# Mutants of an antibody Fv against a Sulfolobaceae copper binding protein

The target is a copper binding protein from Sulfolobaceae.

Target sequence: MAKIRKLEVEVRNMCCGHCATNVSKSVKEISGVREVDVDLREGLAFISIDEKADMNRVINNIREKITDLGYMVGEIKIIGGV

Starting Fv, numbered sequentially along each chain: VH: QVQLVQSGAEVKKPGSSVKVSCKASGGSLSNVYISWVRQAPGQGLEYLGWIYPEDDFTKYNEKFKGRVTITADKSTSTAYMELSSLRSEDTAVYYCARNESPTKDGEDPGNYWGQGTMVTVSS VL: DVVMTQSPLSLPVTLGQPASISCRSSQSLLYRRGYTYLYWFQQRPGQSPRRLIYKVSNRASGVPDRFSGSGSGTDFTLKISRVEAEDVGVYYCMQGVQGYGTFGQGTKLEIK

Here is the predicted structure of the unmutated complex.
Amino acid sequence: MAKIRKLEVEVRNMCCGHCATNVSKSVKEISGVREVDVDLREGLAFISIDEKADMNRVINNIREKITDLGYMVGEIKIIGGV
Amino acid sequence: QVQLVQSGAEVKKPGSSVKVSCKASGGSLSNVYISWVRQAPGQGLEYLGWIYPEDDFTKYNEKFKGRVTITADKSTSTAYMELSSLRSEDTAVYYCARNESPTKDGEDPGNYWGQGTMVTVSS
Amino acid sequence: DVVMTQSPLSLPVTLGQPASISCRSSQSLLYRRGYTYLYWFQQRPGQSPRRLIYKVSNRASGVPDRFSGSGSGTDFTLKISRVEAEDVGVYYCMQGVQGYGTFGQGTKLEIK
Repeated sequence: MAKIRKLEVEVRNMCCGHCATNVSKSVKEISGVREVDVDLREGLAFISIDEKADMNRVINNIREKITDLGYMVGEIKIIGGV
Repeated sequence: QVQLVQSGAEVKKPGSSVKVSCKASGGSLSNVYISWVRQAPGQGLEYLGWIYPEDDFTKYNEKFKGRVTITADKSTSTAYMELSSLRSEDTAVYYCARNESPTKDGEDPGNYWGQGTMVTVSS
Repeated sequence: DVVMTQSPLSLPVTLGQPASISCRSSQSLLYRRGYTYLYWFQQRPGQSPRRLIYKVSNRASGVPDRFSGSGSGTDFTLKISRVEAEDVGVYYCMQGVQGYGTFGQGTKLEIK
């Protein structure tokens, strides 16, 4: 079983199901991202990345993709290290 | 078998800094988290932060932001925690802990702790 | 800021009897899809801590079946079905929802 690292990304100003789908598709294009699950109601994207992926690069690319779609990136939580 | 061996006890004056080391024996720091936790005498556990040595990404407890620095040297399999501007309240045993990334199915791959390092801050 | 509150702080128990430790968080620890960032640690006298339970109810490797965790939201419980002499020590709950841990005050378990 491949190991992963988990991120929770707050995404503000998503207004509809198309918004959530666009975020999911765009973020999944990032190298090292394995799964993306967007909760429109809570404004959160739950992202799994390969444990070997560079966290700084992935976070920068996530901000870029979401901002390019016209949404705002809020708090990013890294789930791990406990 | 992986063991975490920490540097020896230290006595420091207020206002100085301390740097505690944590060496992985029988293993490496590749693809693991190294966490730092402290315990003042007779008191509970307090989390300082962690590092992922593979990419040097760190996360710090907000309480210690600006005073704590966590680093790692993969070539020597050693992580470090440095605490600056020491006060008497920083007197504690400092622990490092090693955690592996979980599998997708959530299996617990391991959690290992160092023996602790006593840091005493006194005039 | 998430505050973790344990009760009781001191727990004398007769050998062979059950024990129960409560942990309450100031904010929900619930993660969507059933994943909750709540952990339990044990520290035996003179020893380093060790992780007992991760994600509310999962026993860490090598932890005996007599330890179990439960709870949701803000209210969590660690149970020991039959206390043994080796279970003496201090037990801590910890939340991981902020990306780093926050411990409860600890519960000292003693044999009566």

Every structure and binding effect described here is computed rather than measured.

## Heavy F57M/E100D and light Y35E

Heavy F57 lies against target M55, N56, I59 and I78, heavy E100 forms a salt bridge with target K3, and light Y35 just grazes target K6. Predicted affinity goes up for the mutant combining heavy F57M/E100D with light Y35E, and it becomes the running best.

Light E35 now pairs with target K6, while heavy D100 keeps its bridge and heavy M57 loses touch with target I59. The new charge pair is a plausible source of the gain, though the mutations cannot be separated.

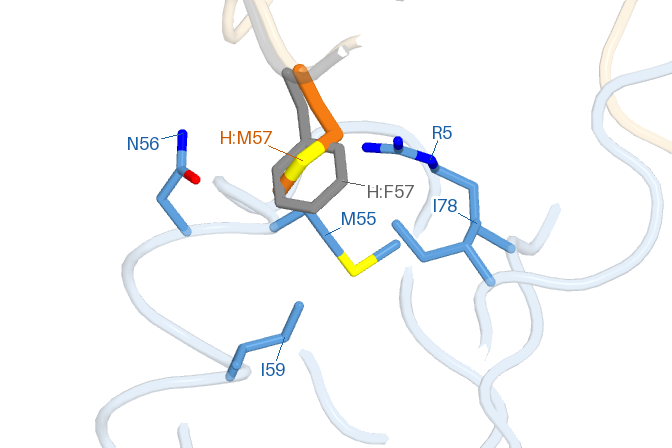
Heavy F57M near target M55, N56, I59 and I78, with the old side chain gray, the new one orange and target residues blue. Only one of the repeated predictions is pictured each time, with dashes for its possible hydrogen bonds; a bond that most other predictions lack is treated as absent in the text.

## Heavy K104E and light R33F

Heavy K104 shares a backbone hydrogen bond with target A2, and light R33 has no stable partner. Once heavy K104E and light R33F are introduced, the Fv is predicted to bind about as tightly as before, so neither is kept.

Heavy E104 gains a salt bridge to target R34, and light F33 settles against target E35, D37 and F46. Heavy D55, however, loses contact with target D54 and M55, which may offset these additions.

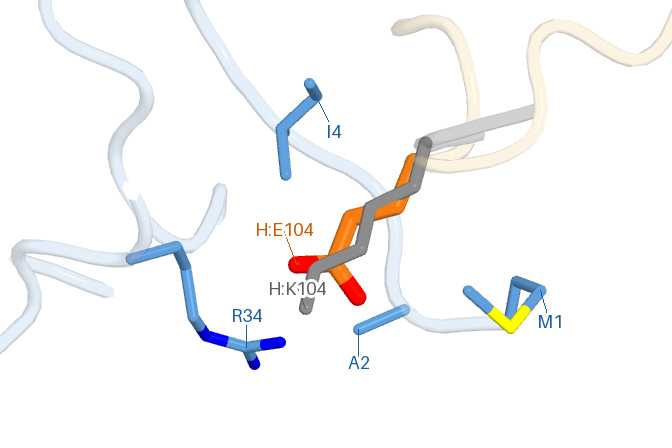
Heavy K104E with target M1, A2, I4 and R34.

## Heavy Y52F

Heavy Y52, in CDR-H2, rests against target R5 and hydrogen bonds to the backbone of target E51. The predicted effect of Y52F on affinity is detrimental.

The ring still meets target R5, but the hydrogen bond is gone. Since only the hydroxyl is removed, that bond probably matters, and tyrosine stays.

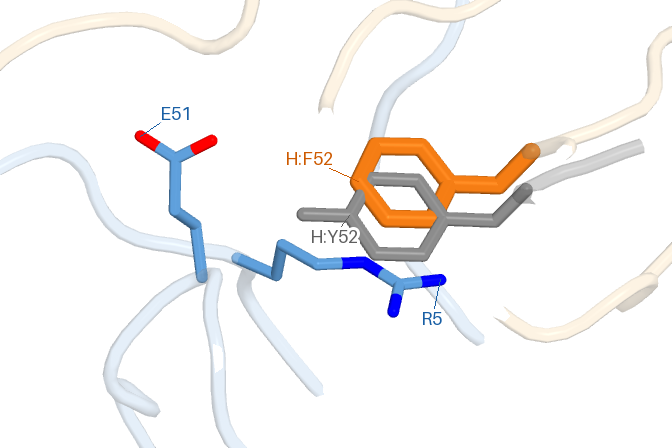
Heavy Y52F with target R5 and E51.

## Heavy Y33Q/T103M and light Y31P

Heavy Y33 hydrogen bonds to target R5 and touches G81, and heavy T103 contacts target M1. Light Y31 lies across target K6, E8, F46 and I79, bonding to the L7 backbone. Put simply, heavy Y33Q/T103M with light Y31P is predicted to make the Fv stick far less tightly.

No reliable bound arrangement emerges. Losing both well-engaged tyrosines is the likely cause, and proline may also distort CDR-L1.

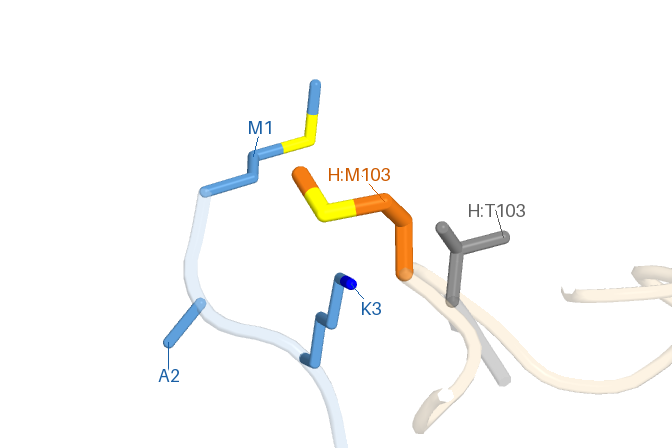
Heavy T103M with target M1, A2 and K3.

## Heavy Y33H and light Y31T

Here heavy Y33, beside target R5, becomes histidine, and light Y31, on the target's strands, becomes threonine. Binding-wise, the mutant is predicted to be impaired.

Heavy H33 keeps target G81 but lets go of R5, and light T31 makes no lasting contact. Threonine seems too short to span the surface that tyrosine covers, although either mutation could account for the drop.

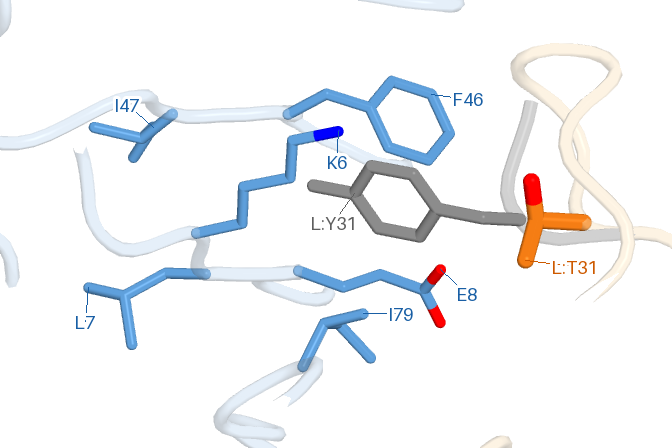
Light Y31T with target K6, L7, E8, F46 and I79.

## Heavy W50S and light Y31L/G96L

Heavy W50 covers target I78 and G81, light Y31 sits on the patch around target F46, and light G96 brushes target I79, G80 and V82. Predicted affinity for heavy W50S with light Y31L/G96L goes down sharply.

The complex is too uncertain to read contacts from. The mutant sheds much aromatic surface, and a leucine in place of glycine could crowd the target's C-terminal tail.

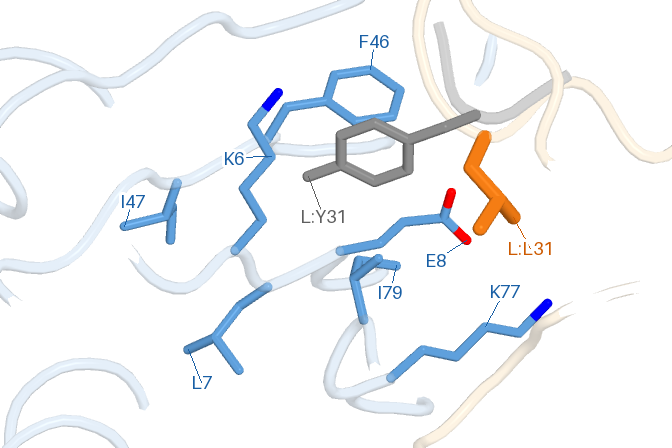
Light Y31L with target K6, L7, E8, F46 and I79.

## Heavy Y52E

This mutant puts an acid in place of heavy Y52, the ring that contacts target R5 and E51. Once Y52E is introduced, the Fv is expected to be a far weaker binder.

It has no dependable placement on the target. Glutamate might have paired with target R5, but it gives up both ring and hydroxyl and brings negative charge near target E51. The smaller penalty for phenylalanine suggests that the ring has value of its own.

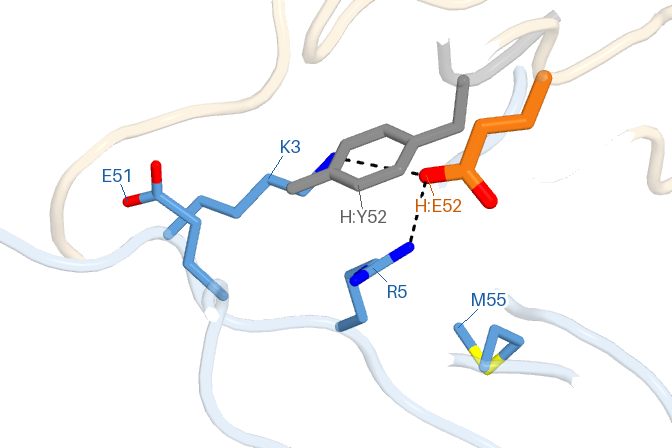
Heavy Y52E with target K3, R5, E51 and M55.

## Heavy W50L and light M94L

Heavy W50 contacts target I78 and G81, and light M94 contacts target V82. With both changed to leucine, little or no effect on affinity is expected, and the running best stands.

Light L94 still meets target V82. Heavy L50 only skims the tail, but heavy K59 now touches target I78 and heavy N99 bonds to the target G81 backbone. These contacts may compensate for the missing indole.

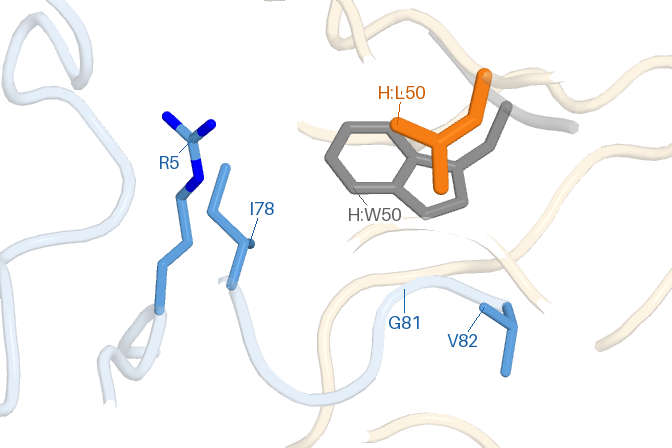
Heavy W50L with target R5, I78, G81 and V82.

## Heavy D55E

Heavy D55 forms a salt bridge with target R5 and hydrogen bonds with target M55 and N56, all while lying against the like-charged target D54. Put simply, D55E makes the modelled Fv hold the target far less tightly.

The mutant cannot be placed with confidence. Its charge is unchanged, so geometry is the likely problem: an extra methylene could carry the carboxylate away from the target M55 backbone or toward D54.

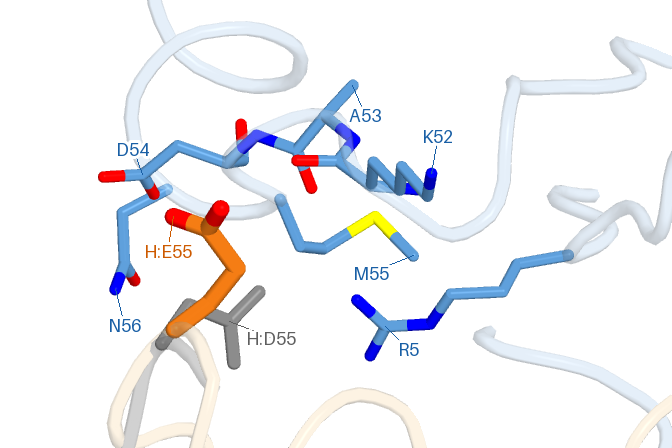
Heavy D55E, laid onto the running best's pose, with target R5, D54, M55 and N56.

## Heavy D55Y

The same heavy aspartate, partner to target R5 and the M55 backbone, now becomes tyrosine. In binding terms, D55Y is predicted to be severely impaired.

Again there is no trustworthy complex. Tyrosine would remove any repulsion from target D54, but it forfeits the salt bridge and is probably too bulky for this spot.

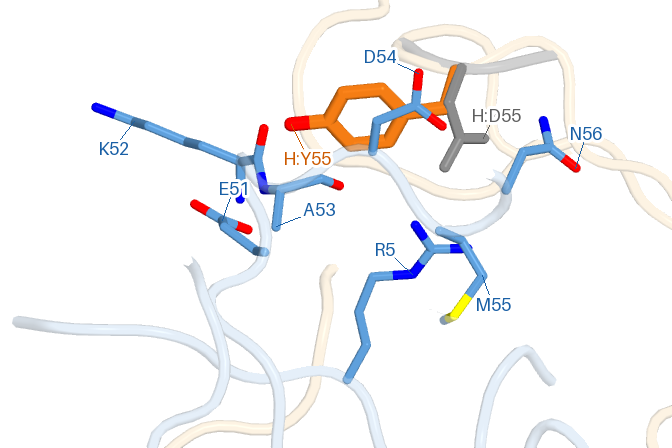
Heavy D55Y, laid onto the running best's pose, with target R5, D54, M55 and N56.

## Heavy Y33N/Y52D and light E35Y

Heavy Y33 and Y52 both lean on target R5, and light E35 pairs with target K6. Predicted affinity falls steeply with heavy Y33N/Y52D and the light E35Y reversion.

The binding mode is unresolved. Short polar side chains presumably cannot enclose the arginine as the rings do, and the light chain also gives up its acid for target K6.

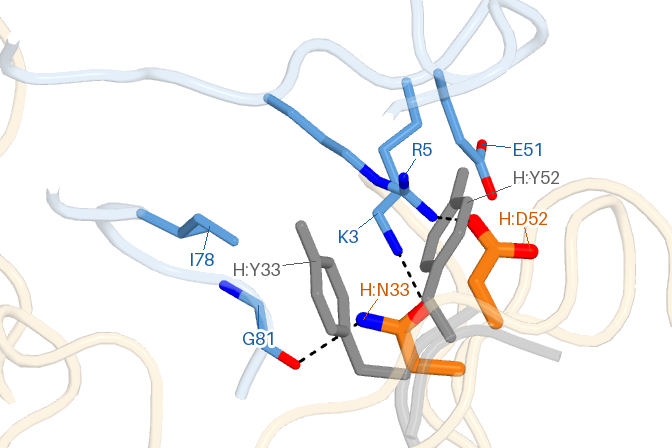
Heavy Y33N/Y52D with target R5, E51, I78 and G81.

## Heavy D55A/E107R and light R32K

Heavy D55 pairs with target R5, and heavy E107 is only marginally in touch with target M1. Light R32 bridges to target D37 and rests on F46. Once heavy D55A/E107R and light R32K are introduced, the Fv becomes a much weaker predicted binder.

No convincing complex is available to inspect. Given the single mutants at heavy 55, loss of the aspartate is the leading suspect, though the other mutations may contribute.

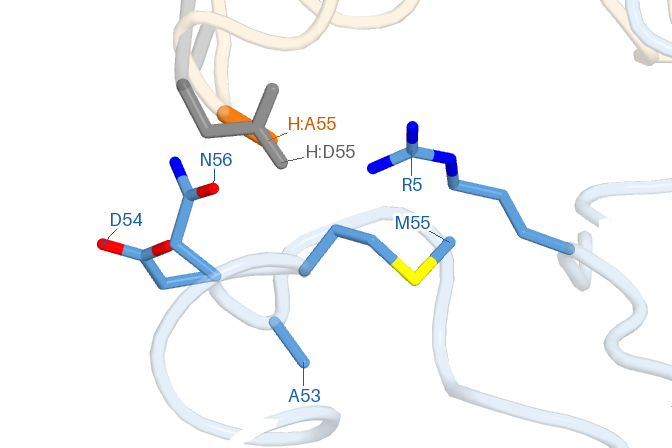
Heavy D55A, laid onto the running best's pose, with target R5, D54, M55 and N56.

## Heavy T103N

Heavy T103, in CDR-H3, sits against target M1. Essentially no effect on affinity is expected from T103N, and threonine is retained.

Asparagine makes the same contact, which suggests that the target's N-terminus does little to distinguish these small polar side chains.

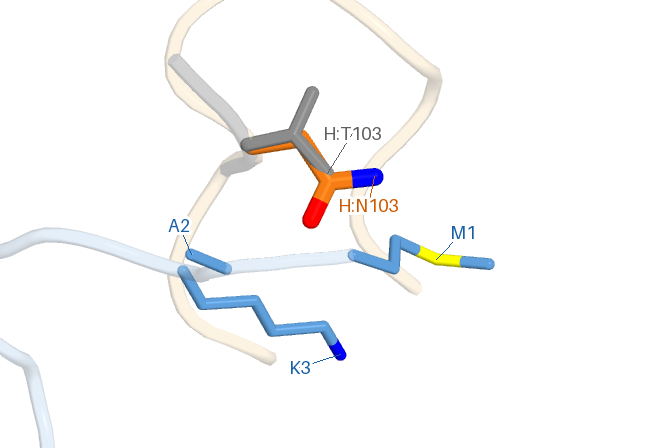
Heavy T103N with target M1, A2 and K3.

## Heavy N31G/D55Q and light Y31E

Heavy N31 touches target E51, heavy D55 holds target R5, and light Y31 covers the strand surface including target E8 and F46. Put simply, heavy N31G/D55Q with light Y31E is predicted to loosen the Fv's grip greatly.

Without a credible bound structure, the explanation rests on chemistry. Glutamine cannot form the salt bridge, and glutamate puts an acid near target E8 where a ring used to lie.

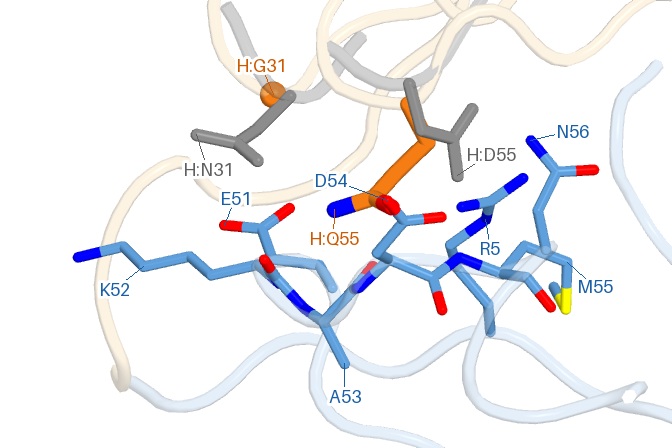
Heavy N31G/D55Q, laid onto the running best's pose, with target R5, E51, D54 and M55.

## Heavy M57F/K104E

Heavy M57 contacts target M55, N56 and I78, while heavy K104 offers only its backbone bond to target A2. Binding-wise, M57F/K104E is predicted to be improved, and it becomes the running best.

The restored heavy F57 reaches target I59 again. Heavy E104 keeps the backbone bond, lies against target A2 and I4, and pairs with R34, while heavy D100 loses its bridge to target K3. Fuller hydrophobic packing and better charge matching could both help. K104E gave no net predicted gain alongside light R33F, and neither mutation is tested alone.

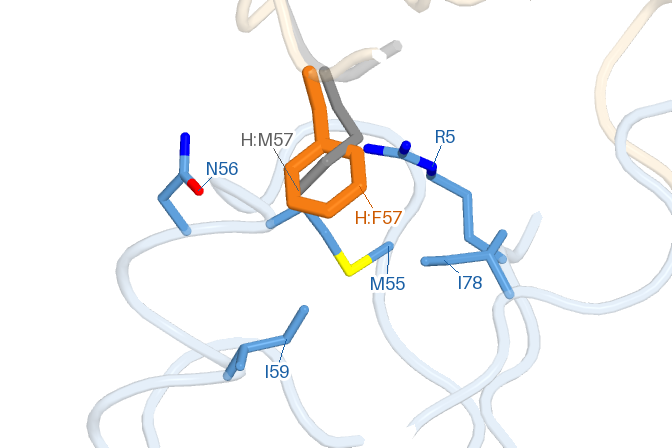
Heavy M57F with target M55, N56, I59 and I78.

## Heavy N31R and light Q95V/Q98D

Heavy N31 rests on target E51, and light Q95 and Q98 make glancing contact with target V82 and K77, respectively. Predicted affinity for heavy N31R with light Q95V/Q98D goes down.

Heavy R31 forms a salt bridge with target E51 but also approaches the positive K52. Neither new light residue engages the target, and light Y31 loses its hold on target K6 and L7. Repulsion and lost contacts may together outweigh the bridge.

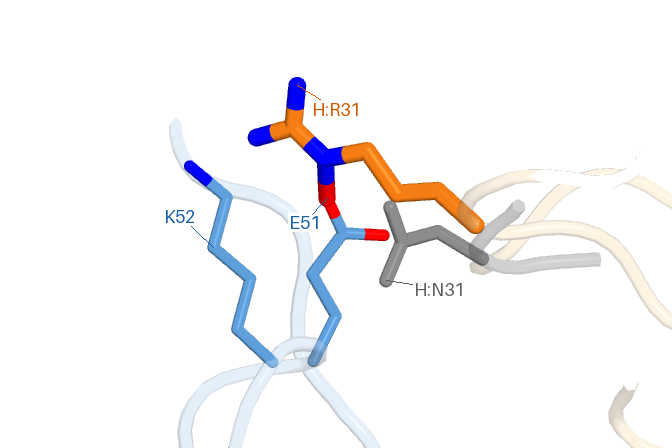
Heavy N31R with target E51 and K52.

## Heavy S35R and light Y39A

Heavy S35 lies just within reach of target G81, and light Y39 supports target V82. Once heavy S35R and light Y39A are introduced, the Fv is expected to bind far more weakly.

Its position on the target becomes uncertain. Arginine probably overfills the space that receives the target's tail, while alanine would strip away part of its lining.

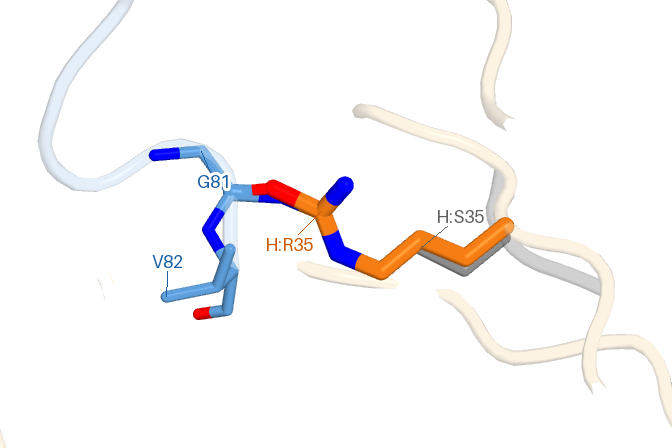
Heavy S35R with target G81 and V82.

## Heavy P102E

Heavy P102 engages the target through a backbone hydrogen bond with I4. The predicted effect of P102E on affinity is strongly beneficial, and this mutant becomes the running best.

Heavy E102 preserves that bond, runs alongside target K6 and forms a salt bridge with it. Light G99 also gains a backbone bond to target I78. The gain belongs to this mutation alone, most likely through charge pairing with the lysine, although freeing the loop from proline's constraint may help.

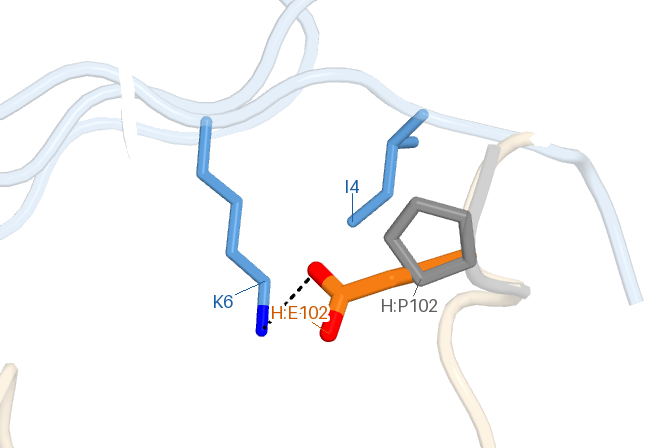
Heavy P102E with target I4 and K6.

## What this target wants from a binder

The best design overall carries heavy E100D/P102E/K104E and light Y35E, with heavy 57 back at phenylalanine. It is predicted to bind far better than the start.

Final sequence: VH: QVQLVQSGAEVKKPGSSVKVSCKASGGSLSNVYISWVRQAPGQGLEYLGWIYPEDDFTKYNEKFKGRVTITADKSTSTAYMELSSLRSEDTAVYYCARNDSETEDGEDPGNYWGQGTMVTVSS VL: DVVMTQSPLSLPVTLGQPASISCRSSQSLLYRRGETYLYWFQQRPGQSPRRLIYKVSNRASGVPDRFSGSGSGTDFTLKISRVEAEDVGVYYCMQGVQGYGTFGQGTKLEIK

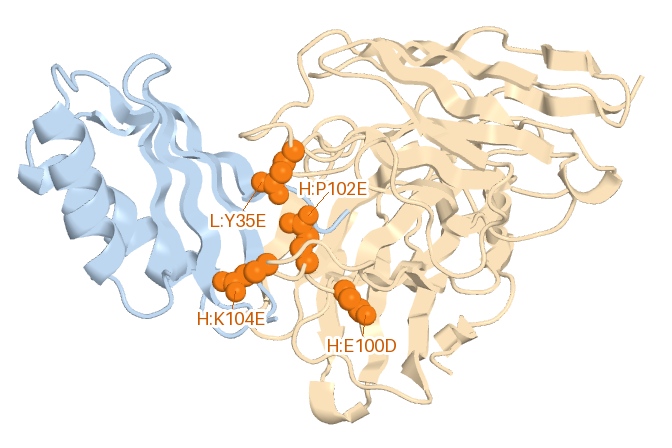
The whole final complex, with the target pale blue, the binder pale orange and side chains that differ from the start as orange spheres.

The predictions favor acids facing target K6 and R34. The evidence is clearest for heavy E102, since light E35 and heavy E104 arrive with other mutations. Around target R5 they favor aspartate at heavy 55, where even glutamate fares badly, and tyrosine at heavy 52, apparently for both ring and hydroxyl. Combined mutants also point to tyrosine at heavy 33 and at light 31, which lies across the target's strands.

The preferred models place heavy F57 against target M55, I59 and I78, and cradle target V82 with light Y39 and a hydrophobic residue at light 94, keeping heavy 35 small. Heavy T103N is tolerated, as is heavy W50L together with light M94L. The predictions argue against shrinking the interface tyrosines, altering heavy D55 or crowding the target's tail, and suggest caution with a new salt bridge that brings a like charge close by.